# A nanobody on the helical face of a UspA domain

The surface this nanobody covers lies mainly on two helices of a UspA domain protein from Burkholderia. Aromatic and aliphatic side chains form a nonpolar patch there, with polar and charged groups among and around them.

Target sequence: MYSLILTALDGSPSSEFAFNEAFMIASLAKASLLAISVVERAASPVDPGLPFAEVDTGRPGPQVVARALERARNICATYDVPCIARAVDSCGDGVAATIVRVAAEQGADLIVAGTRGTHGLHRHWLGSVAEQLMRTAGCPVLLVRLPAGLCGSTG

Starting nanobody: QVQLVESGGGSVQAGGSLRLSCAASGYTLSNYVVAWFRQAPGKGDERVAVIFTRYGMTNYADSVKGRFTISQDNAKNTVYLQMNSLKPEDTALYYCASGPYVLGLLNPENWGQGTQVTVSS

The predicted pose of the binder on its target:
Amino acid sequence: MYSLILTALDGSPSSEFAFNEAFMIASLAKASLLAISVVERAASPVDPGLPFAEVDTGRPGPQVVARALERARNICATYDVPCIARAVDSCGDGVAATIVRVAAEQGADLIVAGTRGTHGLHRHWLGSVAEQLMRTAGCPVLLVRLPAGLCGSTG
Amino acid sequence: QVQLVESGGGSVQAGGSLRLSCAASGYTLSNYVVAWFRQAPGKGDERVAVIFTRYGMTNYADSVKGRFTISQDNAKNTVYLQMNSLKPEDTALYYCASGPYVLGLLNPENWGQGTQVTVSS
């Protein structure tokens, strides 16, 4: 049975649905849950001809990350699932490599992650993070598909 | 249209039983988190039972543990709350709520209108 389950949160519906699975497995297995949010620094320098601005990479901002991690801590505490939830710096390695590194460092024996794909039309499509986890993780990886109804849901 | 409709409320003497139903339309509950809440007069909302429908995992408030049972019937797209050994302090408006994410459980997306339960001594 699993003892430490790692899942990654980025505020997307896919990652939140994957959290459902990680949470349920941790609860049933009486395992600890490690919820991480990988933070990547903006790589682009500030354009010298424009005011200083962070480059919009499409990644969630620090406030979105903090809120997701706080929700994870609160829910796990409410339902007595041992949980650590924290942000982790990618240190320039990319998201999947960071997840693999943290899993190895912390001794995670399962990684639970969402897939990225278009609703229904590209059912074999995997996001680059999920694909890389399958290739490089040192422990079992459980990929969780977002159900078709939730891809189009307003919630 | 997405809806939750509660039924099965009513009046009962202390020690009695009632079964509440929470029927969903417009979406399928089988991958949802469903919770029963109650609001007694002059008190805040209390989450009394939760079912995480994917694995059938359940959780109960201490005030109802051992007396209430939450269950699901996916063929009927319905979640039930079986309430046994009812006490006058169980008198409340009972309502169900649902959402697709565990992380959203404190603010569920869909709410029913509620069904009144009254327990007389």
């Amino acid at each position: 049975m699993y003892s430490l389950i790692l899942t990654a949160l980025d505020g997307s519906p896919s990652s939140e649905f994957a959290f459902n699975e990680a949470f349920m497995i941790a609860s049933l297995a009486k395992a600890s849950l490690l919820a991480i949010s990988v933070v990547e620094r903006a790589a682009s320098p500030v354009d010298p001809g424009l005011p200083f601005a962070e480059v919009d990479t499409g990644r969630p901002g620090p406030q979105v990350v903090a809120r997701a991690l706080e929700r994870a801590r609160n829910i796990c505490a409410t339902y007595d699932v041992p949980c650590i939830a924290r942000a982790v710096d990618s240190c320039g390695d990319g998201v999947a490599a960071t997840i693999v590194r943290v899993a190895a460092e912390q001794g995670a024996d399962l990684i639970v992650a969402g897939t990225r794909g278009t609703h229904g039309l590209h059912r074999h499509w995997l996001g680059s993070v999920a694909e890389q986890l399958m290739r490089t993780a040192g422990c079992p990886v459980l990929l969780v598909r977002l159900p078709a109804g939730l891809c189009g849901s307003t919630g | 249209q997405v809806q939750l409709v509660e039924s099965g409320g009513g009046s009962v003497q202390a020690g009695g039983s009632l079964r509440l139903s929470c029927a969903a339309s417009g979406y399928t509950l089988s991958n949802y988190v469903v919770a029963w809440f109650r609001q007694a007069p002059g008190k805040g909302d209390e989450r009394v039972a939760v079912i995480f429908t994917r694995y059938g995992m359940t959780n109960y408030a201490d005030s109802v543990k051992g007396r209430f049972t939450i269950s699901q019937d996916n063929a009927k797209n319905t979640v039930y709350l079986q309430m046994n050994s009812l006490k006058p302090e169980d008198t409340a408006l009972y309502y169900c709520a649902s959402g697709p994410y565990v992380l959203g459980l404190l603010n569920p997306e869909n709410w029913g209108q509620g069904t009144q339960v009254t327990v007389s001594s």

Every structure here is predicted, and every binding outcome is inferred from those models, not measured.

At the start, the binder's CDR3 lies between the target helix carrying F19, N20 and F23 and the one carrying R71, I75 and Y79. CDR2 covers the area around target M24. Each candidate is made from and compared with the reference, the best design so far. Edits always refer to binder residues.

## Between the helices and along their rim

The first candidate is V50I/V102I/G104S. Binder V50 rests on target Y79, and G104 grazes target R71. V102 sits against target F19, N20, F23 and I75, with a backbone hydrogen bond to N20.

This candidate is predicted to bind more tightly and becomes the reference. Both isoleucines keep the valines' partners, and S104 hydrogen bonds to target R71. Fuller nonpolar packing or the new bond could explain the gain, but their contributions cannot be separated.

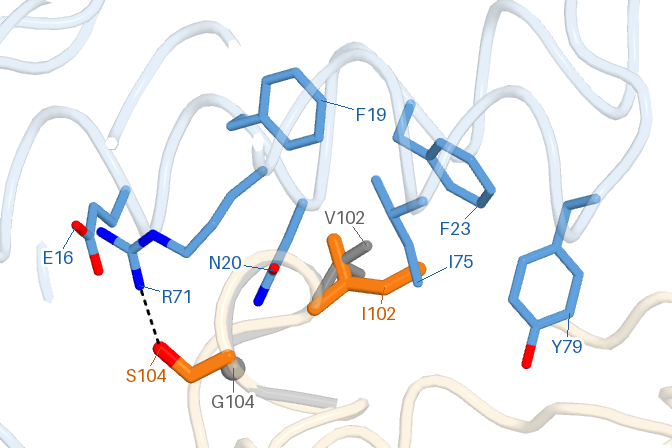
V102I and G104S are shown near target F19, F23, R71 and I75, with old side chains gray, new ones orange and target residues blue. These views use one predicted model apiece and draw its polar contacts as dashes; the text follows the consensus of the predictions, so the two can differ.

In A35G/Y55F/L105M, binder A35 and L105 start out just brushing target Y79, while Y55 leans on target E21. Predicted affinity is about the same, so the reference stays. F55 touches target E21 and M24, M105 skims target I75, and G35 has no lasting contact. The hydroxyl at position 55 seems dispensable, although opposing effects could be cancelling.

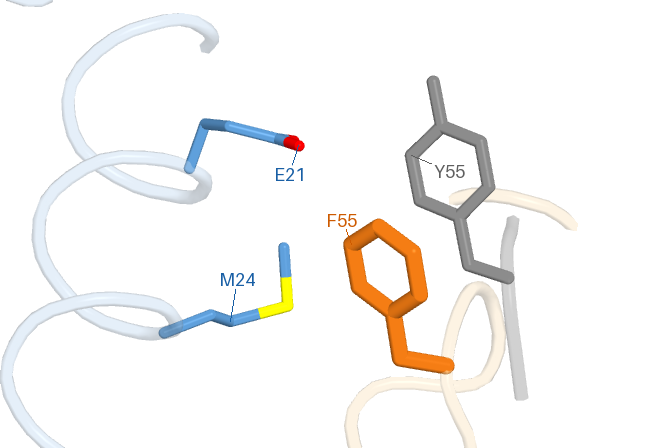
Y55F is shown beside target E21 and M24.

N31S/N59L/L105T alters binder N31, which touches target P147, N59, which hydrogen bonds to target S27, and L105, at the edge of target Y79. Together the edits are expected to hurt. L59 trades the hydrogen bond for contact with target F23 and Y79, while S31 and T105 have no steady partners. The new packing may not repay what is lost.

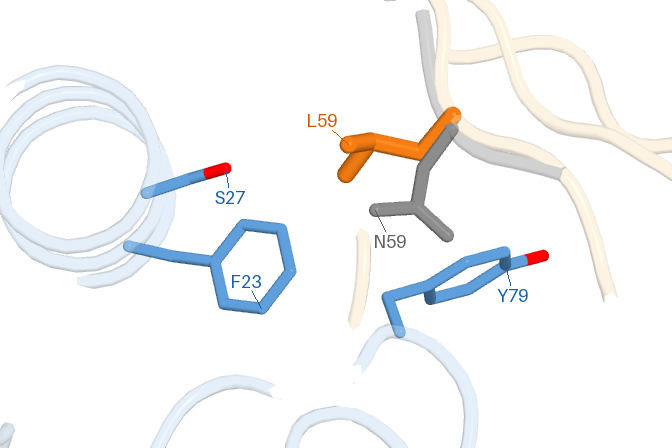
N59L is shown with target F23, S27 and Y79, the old binder laid onto the new pose.

Next comes Y55W/N59D/I102F. Binder Y55 lies against target E21, N59 bonds to target S27, and I102 nestles among target F19, F23 and I75. The result is expected to be a much weaker binder, and it cannot be placed reliably on the target. Phenylalanine may be too bulky between the helices, but there are no contacts to distinguish that from the other edits' effects.

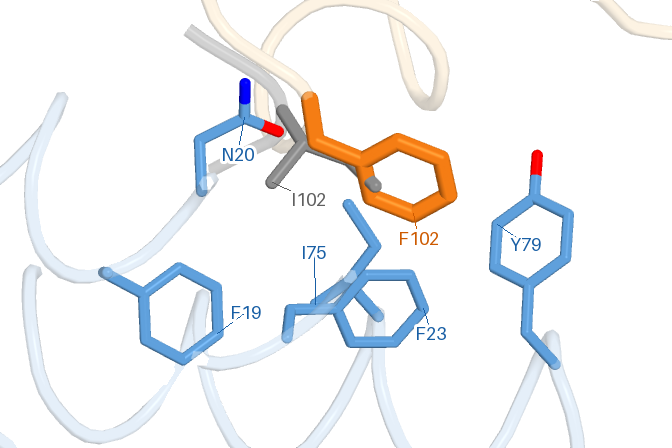
I102F is shown among target F19, N20, F23, I75 and Y79.

## Along the helix from target F17 to L28

M57Y/G99E/P100L spans CDR2 and CDR3. Binder M57 touches target M24, and G99 has no regular partner. P100 meets target L150 and hydrogen bonds through its backbone to target N20.

These edits are expected to enhance affinity, and all pass into the reference. Y57 spreads over target F23, M24, S27 and L28 and hydrogen bonds to S27. L100 keeps proline's contacts and adds target F17, while E99 makes no steady contact. Tyrosine plausibly suits a nonpolar patch containing a serine, since it offers both a ring and a hydroxyl, though the credit belongs to the set.

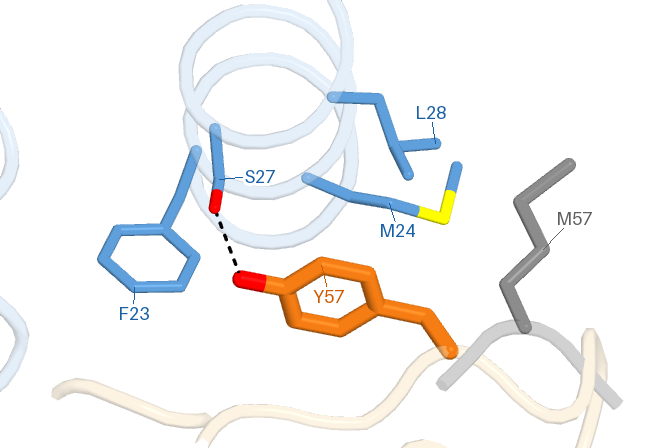
M57Y is shown against target F23, M24, S27 and L28.

F52N/R54E/L103I replaces binder F52, which covers target N20, F23 and M24, and R54, which only skims target P147. L103 contacts target E16, F19, R71, A72 and I75, with a backbone hydrogen bond to R71. Binding is predicted to be far weaker, and no dependable arrangement emerges. Possible causes include losing the ring, putting an acid near target E21, and moving the side-chain branch at 103.

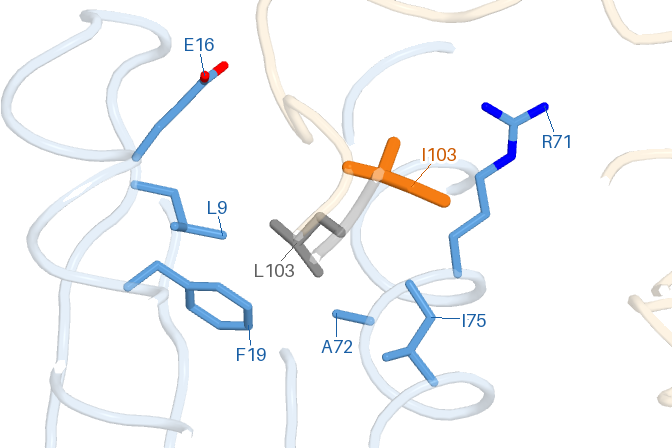
L103I is shown with target L9, E16, F19, R71, A72 and I75.

F52R/Y57N/L100W changes the binder rings that share target F23 and M24, along with the leucine on target F17 and L150. A large reduction in affinity is expected. The model settles on no trustworthy complex, but general chemistry suggests that charged and polar replacements cover this nonpolar patch poorly.

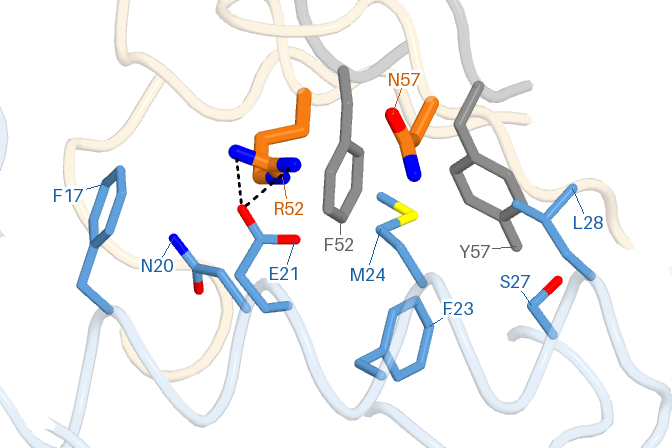
F52R and Y57N are shown near target N20, F23, M24, S27 and L28.

L100D changes only the leucine beside target F17 and L150. This candidate is predicted to bind more weakly. D100 retains the backbone bond to target N20 and the L150 contact but leaves F17, and binder R47 loses its polar links to target T78 and D80. A carboxylate probably pays a price for shedding water among nonpolar neighbours.

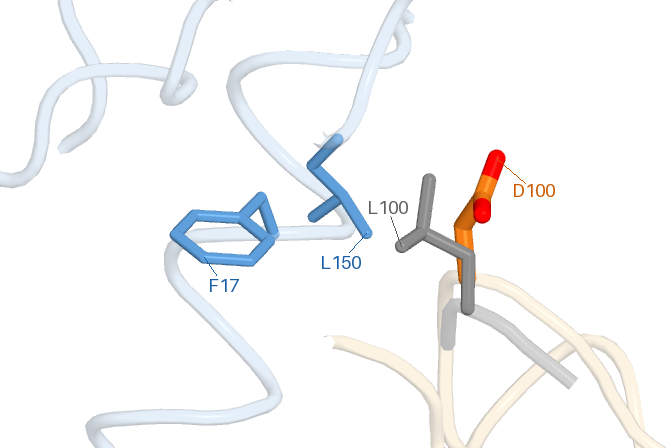
L100D is shown with target F17 and L150.

In V33P/F52L/Y101L, the outgoing V33 lightly touches target N20, F52 covers target N20, F23 and M24, and Y101 lies across target P13, E16 and F17. The combination is expected to hurt greatly. L52 loses target N20, L101 loses target P13, and P33 has no stable contact. The unedited binder Y57 also loses much of its hold, suggesting that the smaller side chains or the proline disturb how the loops sit.

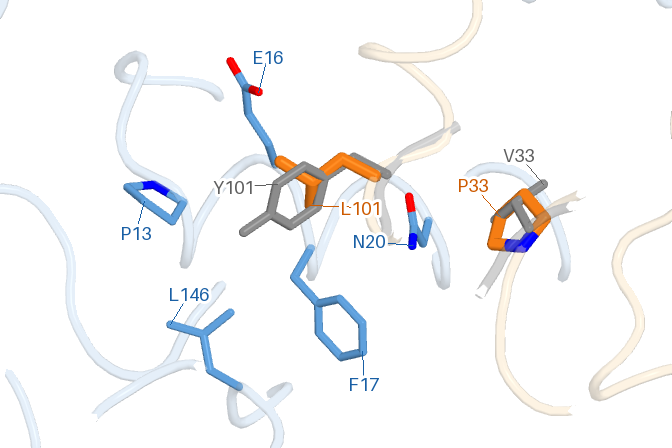
Y101L and V33P are shown near target P13, E16, F17 and N20.

F52Y/Y101P/I102N edits the same two binder rings, along with I102, here touching target F19, N20, F23, I75 and Y79. It is predicted to bind far more weakly, with no reliable placement. Proline removes both an aromatic surface and a backbone NH, while asparagine brings polarity into a greasy site. Either might contribute, as might the added hydroxyl at 52.

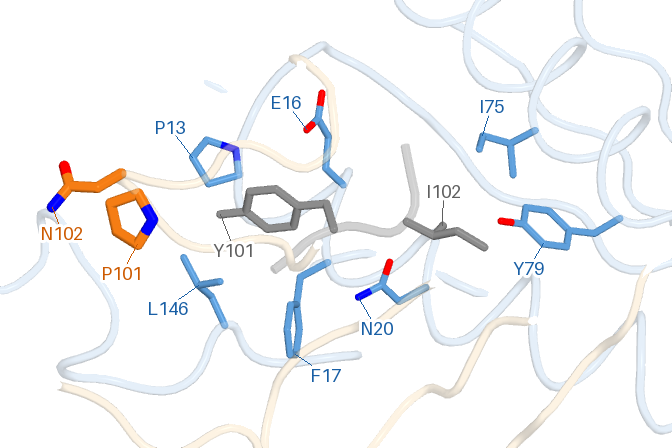
Y101P and I102N are shown near target P13, F17, N20 and I75, the variant laid onto the earlier design's pose.

Y55T replaces a binder tyrosine that rests on target E21 and M24 and hydrogen bonds to E21. The edit is expected to help, and it joins the reference. T55 touches only target M24, while binder R54 gains a salt bridge to target E21. Binder N31 also reaches target P147, and L103 reaches target L9. The smaller side chain may leave room for arginine to pair with the glutamate.

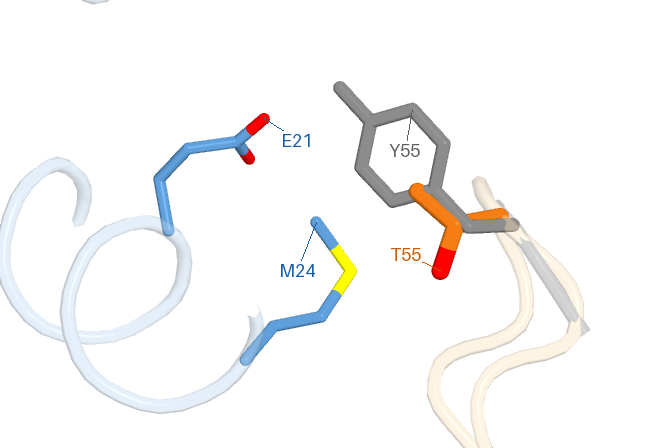
Y55T is shown beside target E21 and M24.

## The surface beneath CDR3

L100K/I102Q/L105F alters binder L100 on target L150, I102 between the helices, and L105 on target I75. This is expected to be a much weaker binder, and its position on the target is uncertain. A polar glutamine in the nonpolar site is one plausible cause, though the lysine and phenylalanine cannot be cleared.

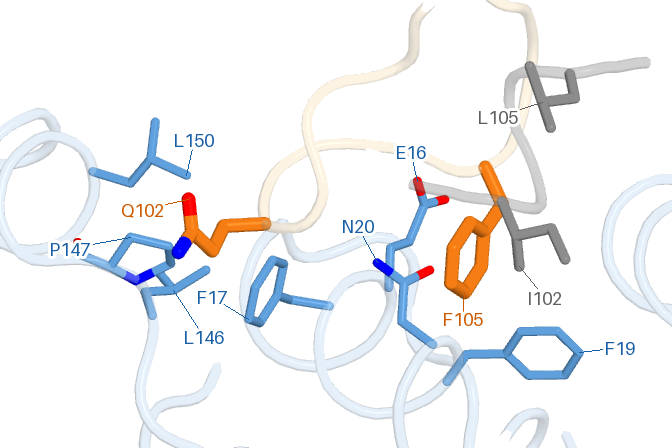
I102Q and L105F are shown with target E16, F17, F19 and N20, the variant laid onto the earlier design's pose.

With Y57N/L100F/S104T, the residues replaced are Y57, spanning target F23, M24, S27 and L28, L100 on target L150, and S104, now just grazing target R71. The edits are expected to reduce affinity sharply. N57 keeps only target M24 and L28, and T104 still grazes R71. F100 adds target F17, L146 and P147, so wider contact there apparently fails to offset the lost tyrosine, or brings strain of its own.

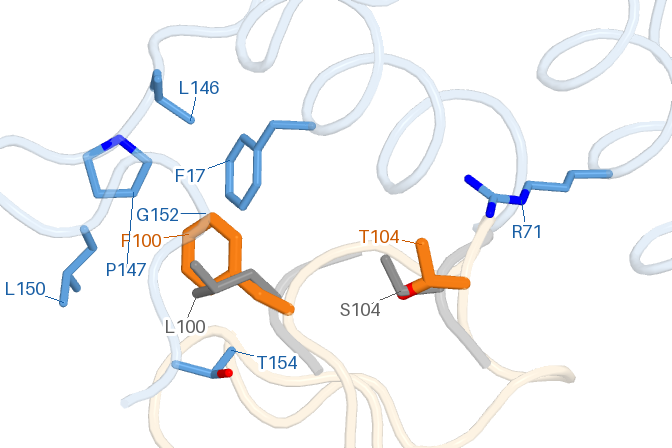
L100F and S104T are shown with target F17, R71, L146, P147 and L150.

I102G removes the binder side chain lying among target F19, N20, F23 and I75. On its own, this edit is expected to hurt severely, and no convincing complex forms in the model. Glycine probably leaves a cavity and loosens the loop that carries the backbone bond to target N20.

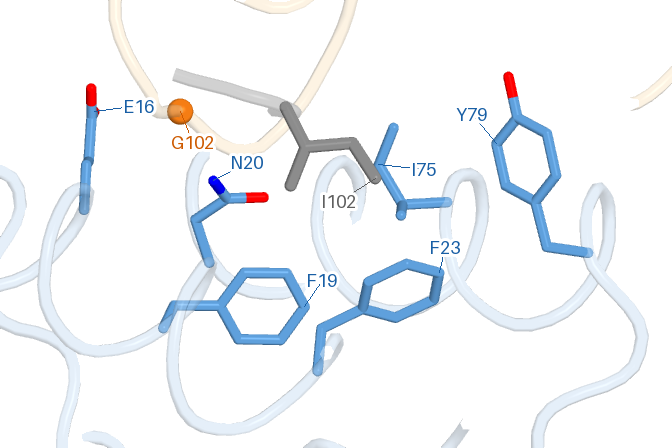
I102G is shown among target F19, N20, F23 and I75.

I50V/L100S/L103A shortens binder I50 on target Y79, L100 on target L150, and L103 among target L9, E16, F19, R71 and A72. The candidate is predicted to bind more weakly and is set aside. V50 and S100 keep their predecessors' partners, but A103 touches only target R71 and loses its backbone bond there. That makes the vacated pocket the likeliest cause, although the edit is not tested alone.

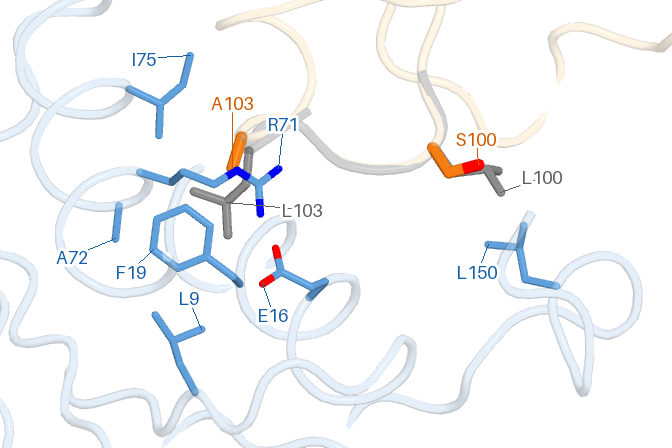
L103A and L100S are shown with target L9, F19, R71, A72 and L150.

## The whole interface

The best design carries V50I/Y55T/M57Y/G99E/P100L/V102I/G104S and is predicted to bind far more tightly than the starting nanobody.

Final sequence: QVQLVESGGGSVQAGGSLRLSCAASGYTLSNYVVAWFRQAPGKGDERVAIIFTRTGYTNYADSVKGRFTISQDNAKNTVYLQMNSLKPEDTALYYCASELYILSLLNPENWGQGTQVTVSS

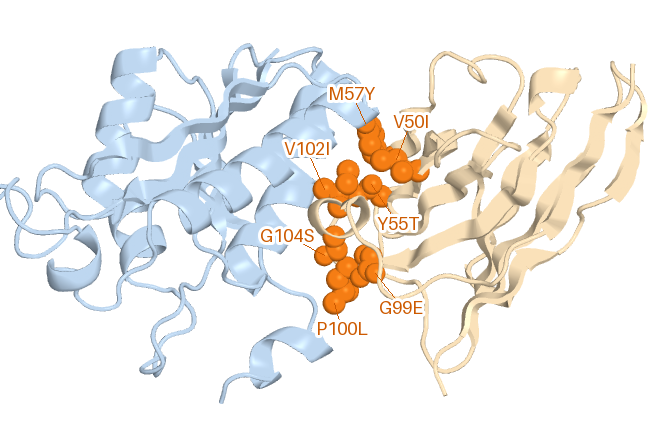
The final complex is shown with the target pale blue, the binder pale orange and side chains that differ from the start as orange spheres.

The predictions favor a binder that fills the space between the helices with aliphatic side chains: I102 against target F19, F23 and I75, and L103 toward target L9 and A72. Backbone hydrogen bonds to target N20 and R71 accompany this packing. Around it they favor aromatic cover, with binder F52 and Y57 over target F23 and M24, and Y101 over target P13 and F17, though that evidence comes from combined edits. At the rim, threonine is preferred to tyrosine at binder position 55, with R54 pairing with target E21, and leucine is preferred to aspartate at 100.

The clearest things to avoid in these models are removing the side chain at 102 and placing an acid at 100. Less directly, they also disfavor polar or aromatic residues at 102, a shortened side chain at 103, and loss of the rings at 52, 57 and 101.